# Designing a minibinder for an Algoriphagus response regulator

A phenylalanine stands out at this site on a response regulator receiver domain-containing protein from Algoriphagus, among helices bearing leucines and glutamates. All structures and binding changes here come from computation, not observation.

Target: MKTYTFLLIEDNEGDVLLMSEALEESGIPFRLIGLQTGQEAIDKINQFDQSELPDLVILDINLPVKNGFEVMREIRNNPKTAALPVMILSTSSNQEDRRKAGQFQPKLFYTKPSDFGEFPALVEAIVSILPKELEK

Starting 72-residue binder: GYYLTLRKSKDENGEEVYVVTIESDDEGDEEFLMYLQDLLNYYAERRKKRGNSFEEVQEKAQKLLERMVANQ

Modelled complex:
């Protein structure tokens, strides 16, 4: 069974916890790398080598200091990471954020749940966009 | 500071549950305190269902409280 590596860029520790608990509940094998600022994310993006790439970047667009669109731009501009699958989380589903996010071709734009019990549905959405095992 | 107490109790069906109480000696953000209490009770329940012992849940919940407060 493949172990998926997720890079979660999220400043809210409660949401990191809720994501982690829901991922554990889903039963998929995973490793979660959490970064709490856009600057940490940009630094990490610039440090990756080929063997360290995550399977999915989960990016909260509403980051303090460096906004998530700046992080997206850095991901797409770095040749090593330009093709990485990115899921964008937003605290709202407003049209402007959807339009700006679309410029960077995310796999999914998802509105963050406000209810703890709805994080499992978010994880189901994550599982739906994961790279699948090679077809045999 | 913020203070966590974990205790064993019974739900309406008589099944053991863990209950988190968060208290603050600051008269600060009551909404944050209520959020912490709700989040940590949810967390403790999930860890108990995953097979963590009372002591493991207490330790994990305390660490989570400390991280949440540090990020306030």
């Amino acid at each position: 069974m493949k172990t998926y590596t997720f890079l979660l860029i999220e400043d809210n520790e409660g949401d990191v916890l809720l994501m982690s608990e829901a991922l554990e509940e889903s039963g998929i094998p995973f490793r979660l790398i959490g970064l709490q600022t856009g600057q940490e994310a940009i630094d990490k993006i610039n440090q990756f080598d080929q063997s360290e790439l995550p399977d999915l970047v989960i990016l909260d667009i509403n980051l303090p200091v460096k906004n998530g669109f700046e992080v997206m731009r850095e991901i797409r501009n770095n040749p090593k990471t330009a093709a990485l699958p990115v899921m964008i989380l937003s605290t709202s589903s407003n049209q402007e954020d959807r339009r700006k996010a679309g410029q960077f071709q995310p796999k999914l734009f998802y509105t963050k749940p406000s209810d703890f019990g709805e994080f499992p549905a978010l994880v189901e959405a994550i599982v739906s966009i994961l790279p699948k095992e090679l077809e045999k | 500071g913020y203070y966590l107490t974990l205790r064993k109790s019974k739900d309406e069906n008589g099944e053991e549950v863990y209950v988190v109480t968060i208290e603050s000696d600051d008269e600060g953000d009551e909404e944050f305190l209520m959020y912490l209490q709700d989040l940590l009770n949810y967390y403790a329940e999930r860890r108990k269902k995953r097979g963590n012992s009372f002591e493991e849940v207490q330790e994990k919940a305390q660490k989570l409280l400390e991280r949440m407060v540090a990020n306030q």

The binder's first helix meets the target's F116, L18, E21, E24 and E25, while its second meets E13, G14 and L17. Every swap is made in the binder and judged against the current lead, initially the starting design.

## Trial 1: Y43V + K49E + M68I

How would you characterise the binding outcome of Y43V + K49E + M68I?

Prediction: Impaired binding, so the starting design stays. Binder Y43 lies against target E21, and M68 against target E13 and G14; K49 has no steady partner. The variant cannot be placed reliably, leaving its contacts unknown and no single swap to blame.

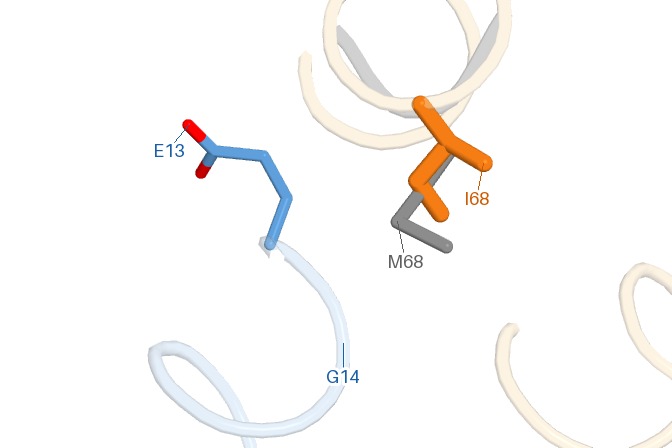
M68I overlaid on the earlier pose near target E13 and G14, with the old side chain gray, the new one orange and target residues blue. These views use one predicted model apiece and draw its polar contacts as dashes; some don't hold up in repeat predictions, and the text doesn't count them.

## Trial 2: L39N + L64K + N71V

Would L39N + L64K + N71V be expected to raise or lower binding?

Prediction: Lower it, most likely. Binder L39 rests against target L18 and F116, L64 against L17, and N71 against E13. No dependable arrangement emerges, but replacing two leucines with polar residues plausibly weakens the hydrophobic contact.

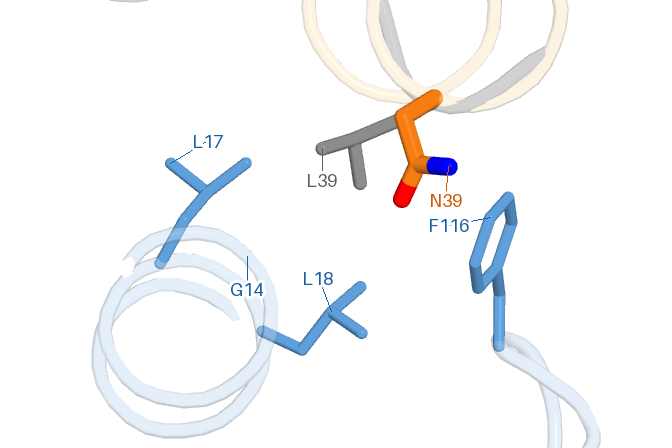
L39N overlaid on the earlier pose beside target G14, L17, L18 and F116.

## Trial 3: V17I + N52V

Does V17I + N52V compromise binding?

Prediction: No, it is an improvement, and becomes the current lead. Neither binder position, on the second strand and in a loop respectively, steadily touches the target before or after. Binder M68 loses target G14. The contacts do not explain the gain.

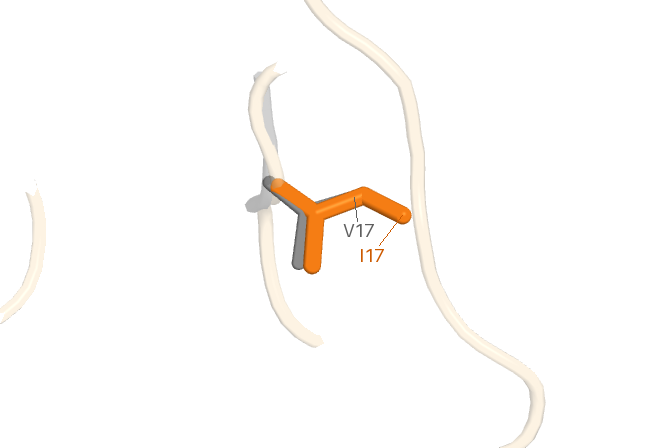
V17I, with no target residue close enough to draw.

## Trial 4: L39D + Y43F

Should the L39D + Y43F variant bind worse than the current lead?

Prediction: Yes, far worse. In the current lead, binder L39 touches target L17, L18 and F116, and Y43 touches L17 and E21. The variant's placement is uncertain. Burying aspartate's charge among hydrophobic residues seems costlier than removing tyrosine's hydroxyl, though neither is tested alone.

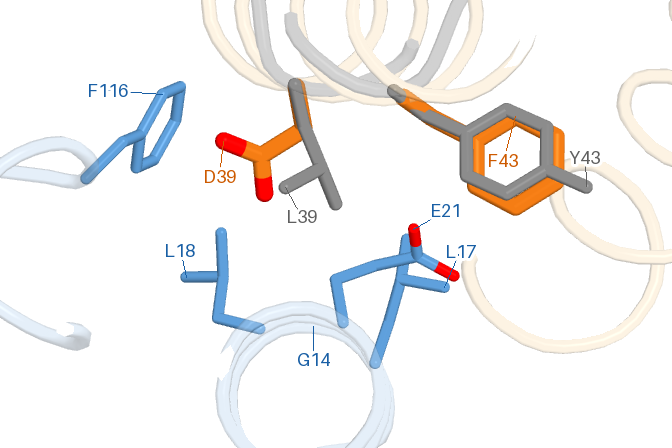
L39D + Y43F overlaid on the earlier pose near target L17, L18, E21 and F116.

## Trial 5: S9A + V52E

Does S9A + V52E favour binding or disfavour it?

Prediction: Disfavours it. These binder strand and loop positions stay clear of the target. Binder R50 trades close contact with target E25 for a hydrogen bond to E21's backbone, and M68 regains target G14. These shifts offer no clear explanation.

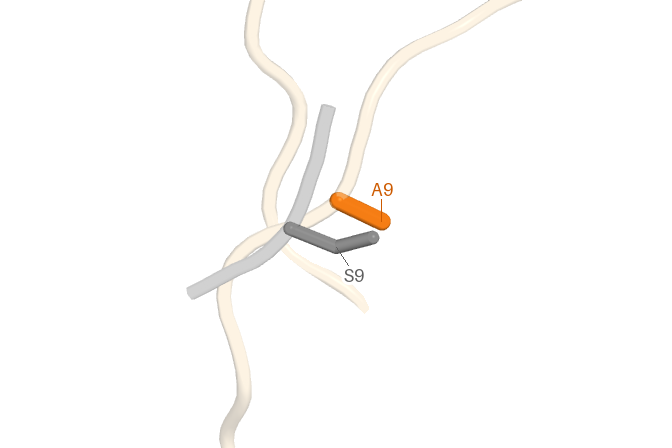
S9A, with no target residue near enough to show.

## Trial 6: Y42F + R67H

Could Y42F + R67H give the binder a tighter hold?

Prediction: No, a much looser hold. Binder Y42 sits against target L18 and F116, while R67 only grazes target E13. The variant finds no reliable fit. Losing the hydroxyl or the long, charged side chain could be responsible.

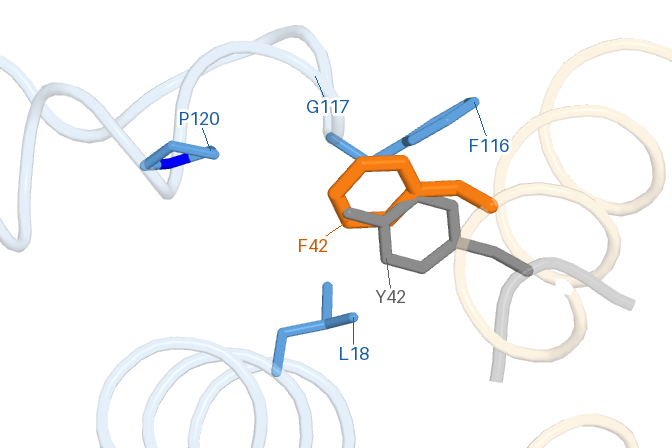
Y42F beside target L18, F116, G117 and P120.

## Trial 7: Y43V + K63E + N71S

What is the binding outcome of Y43V + K63E + N71S?

Prediction: Greatly improved binding, and all three swaps carry forward. Binder V43 keeps target E21 but gives up L17. S71 settles against target E13, where asparagine only brushed E13 and Q36. Position 63 remains out of contact.

Elsewhere, binder Y42 gains a hydrogen bond to target F116's backbone, R67 reaches L17 and M68 reaches G14, while L39 loses L17 and R50 loses its salt bridge to E24. Smaller side chains may let the helices reseat, but Y43V also appears in unsuccessful trial 1, so it cannot take the credit alone.

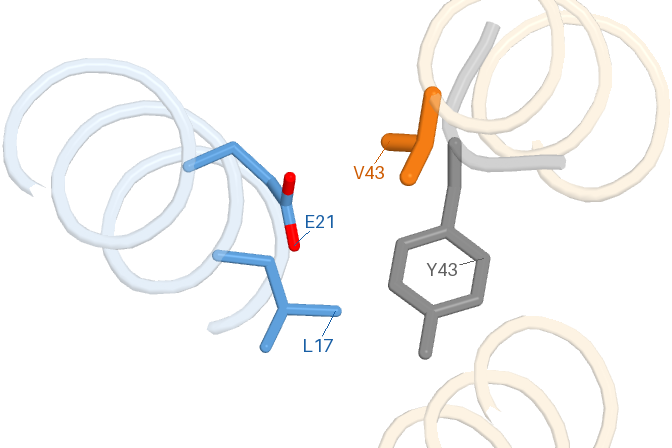
Y43V beside target L17 and E21.

## Trial 8: L39N + K60G + L64F

Would L39N + K60G + L64F likely raise or lower binding?

Prediction: Lower it sharply. Binder N39 only skims target G14, L18 and F116, where leucine sat firmly against the last two. G60 loses lysine's faint contact with target E21 and E24, and glycine may destabilise the helix. F64 extends from target L17 to E13 and G14.

Binder Y35 trades target F116 for a hydrogen bond to N12, and the binder's R47 and R67 lose salt bridges to E24 and E13. The added contacts apparently do not compensate.

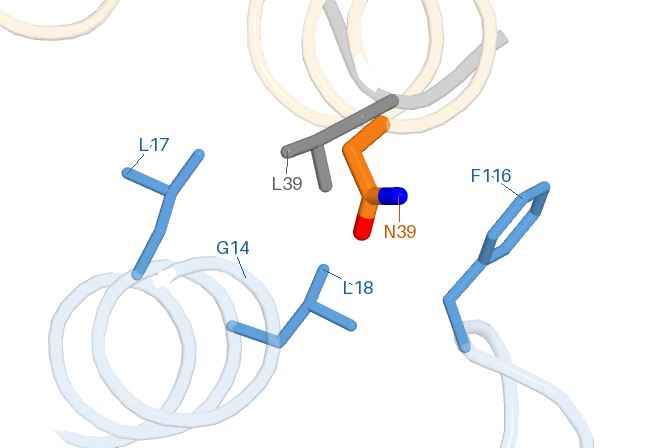
L39N beside target G14, L17, L18 and F116.

## Trial 9: D38I + R50H

Does D38I + R50H compromise binding?

Prediction: Yes, severely. Binder D38 adjoins target F116, and R50 forms salt bridges with target E21 and E25. The variant's position is unresolved, but histidine, shorter and mostly neutral, is probably a poor substitute between two glutamates.

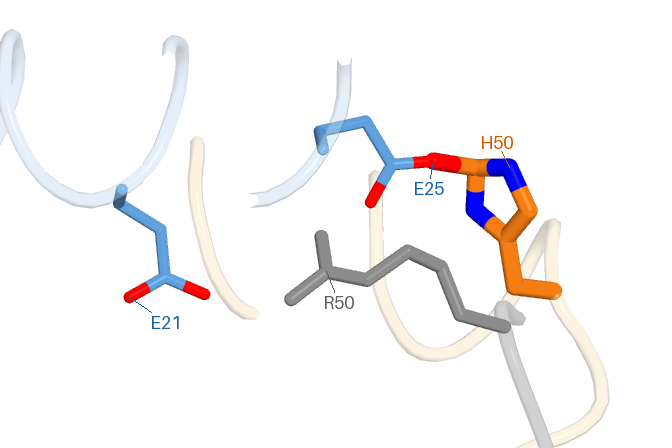
R50H near target E21 and E25.

## Trial 10: R46Q + R67N + M68V

Should R46Q + R67N + M68V bind worse than the current lead?

Prediction: Yes, much worse. Binder R46 and R67 pair with target E25 and E13 respectively, while M68 spans target E13, G14 and L17. No trustworthy complex results. Removing two positive charges opposite an acidic surface is a likely contributor.

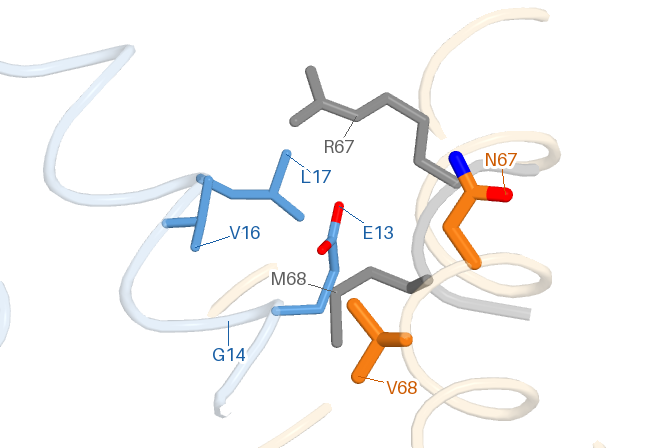
M68V + R67N near target E13, G14, V16 and L17.

## Trial 11: L39Y + Y42W

Is L39Y + Y42W favourable or unfavourable for binding?

Prediction: Strongly unfavourable. Binder L39 and Y42 both meet target L18 and F116, and Y42 also touches G117 and hydrogen-bonds to F116's backbone. The variant does not dock convincingly. Two larger side chains may overcrowd this patch.

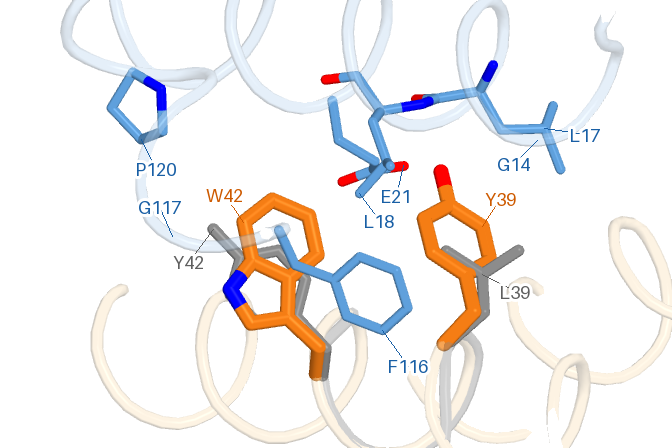
Y42W + L39Y overlaid on the earlier pose around target L18, F116 and G117.

## Trial 12: D38M + M68H

Could D38M + M68H tighten the binder's hold?

Prediction: No, it loosens considerably. Binder M38, although more hydrophobic than aspartate, makes only glancing contact with target F116. H68 keeps target E13 and hydrogen-bonds to G14's backbone but loses L17. Binder R67 also leaves L17, as L39 and V43 reach it. The new hydrogen bond seems unable to offset the poorer fit.

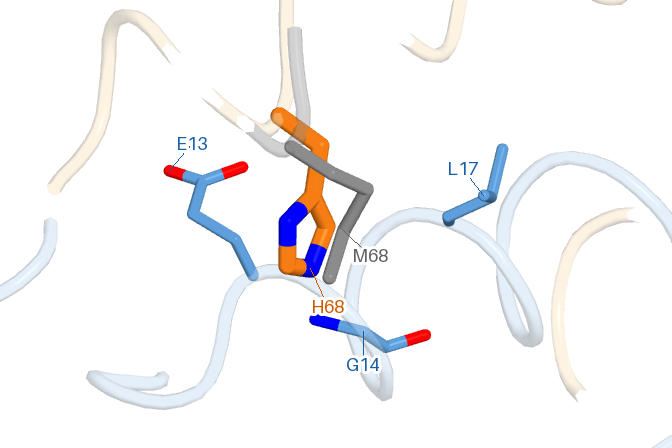
M68H beside target E13, G14 and L17.

## Trial 13: L39M + V43K + R50N

How does binding fare with L39M + V43K + R50N?

Prediction: It is badly impaired. The swaps alter the binder's contacts with target L18 and F116 (L39), E21 (V43), and E21 and E25 (R50). Where the variant sits is unclear. Lysine might suit E21, but neutral asparagine cannot replace arginine's salt bridges.

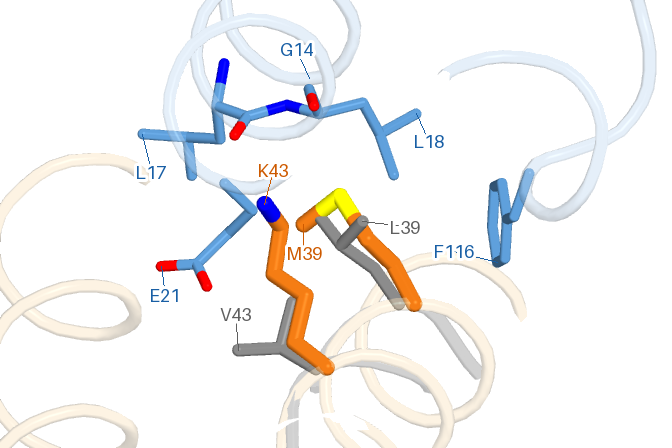
L39M + V43K overlaid on the earlier pose near target L17, L18, E21 and F116.

## Trial 14: R50L + R67H

Would R50L + R67H be expected to strengthen or weaken binding?

Prediction: Weaken it greatly. Binder L50 still touches target E25, but the salt bridges to E21 and E25 disappear. H67 offers target E13 a hydrogen bond instead of a salt bridge and loses L17. Binder D38 also loses F116 and R46 its close fit against E25, while L39 gains L17. Proximity to these glutamates seems a poor substitute for opposite charge.

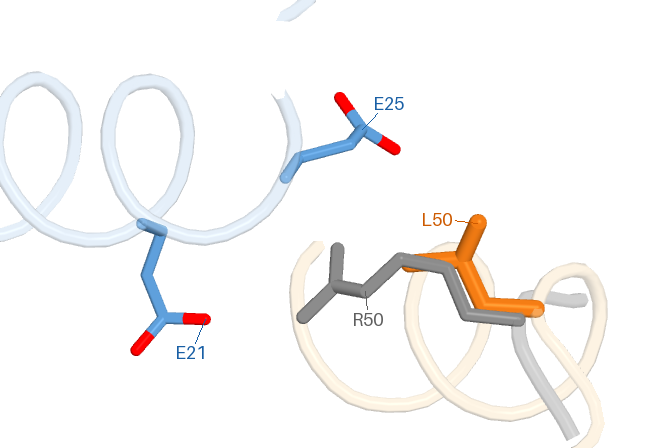
R50L near target E21 and E25.

## Trial 15: R46F + R67E + M68L

Is binding compromised by R46F + R67E + M68L?

Prediction: Yes, heavily. The binder gives up the arginines paired with target E25 and E13, and the methionine covering E13, G14 and L17. No credible placement emerges, but binder E67 would plausibly repel target E13.

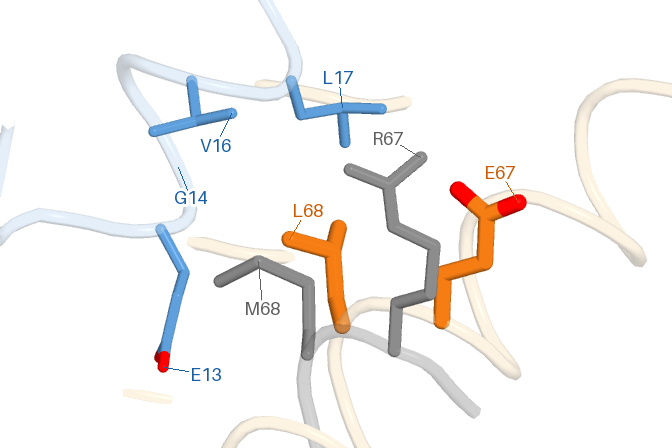
M68L + R67E overlaid on the earlier pose near target E13, G14, V16 and L17.

## Trial 16: S24T + K60H + L64S

Should S24T + K60H + L64S bind worse than the current lead?

Prediction: No, it should bind better, and the swaps are kept. Binder position 24, on the second strand, remains out of contact. H60 brushes target L17 and E21, where lysine brushed E21 and E24. S64 retains little of leucine's contact with target L17.

Binder R67 and M68 also leave L17, while L39 and V43 take it up and L39 adds target G14. A small residue at 64 may give the first helix room, although no trial isolates this.

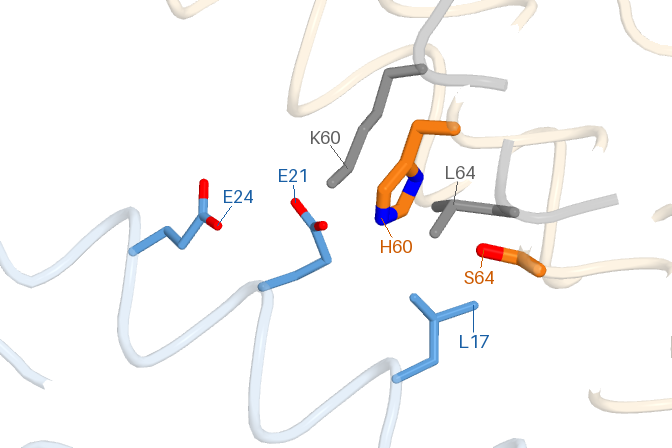
L64S + K60H near target L17, E21 and E24.

## The final design

The best design combines V17I + S24T + Y43V + N52V + K60H + K63E + L64S + N71S. It is predicted to bind far better than the start, with a confidently modelled interface.

Final binder: GYYLTLRKSKDENGEEIYVVTIETDDEGDEEFLMYLQDLLNYVAERRKKRGVSFEEVQEHAQESLERMVASQ

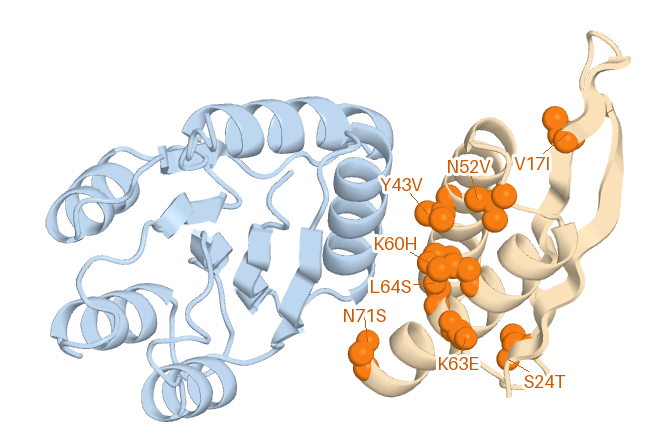
The final complex, with the target pale blue, the binder pale orange and side chains that differ from the start as orange spheres.

## What this target wants

Because every trial combines swaps, preferences at single positions are inferences. The predictions favour a first helix that covers the hydrophobic patch and brings positive charge to the neighbouring glutamates.

Binder L39 covers target G14, L17, L18 and F116; every variant placing a polar, charged, aromatic or longer residue there scores worse. Binder Y42 adds ring contact and a hydrogen bond to F116's backbone, with Y35 and D38 also flanking F116. Compact V43 fits against target L17 and E21. Binder R46, R47 and R50 supply long, positive side chains for target E21, E24 and E25.

On the second helix, the predictions favour flexible M68 beside target G14 and accept serines at 64 and 71. Every variant replacing binder R67 also fares worse, although its salt bridge to target E13 is not among the final contacts. Avoid combinations that enlarge residues 39 and 42, replace the leucine or methionine, or strip arginines from the face opposite the glutamates.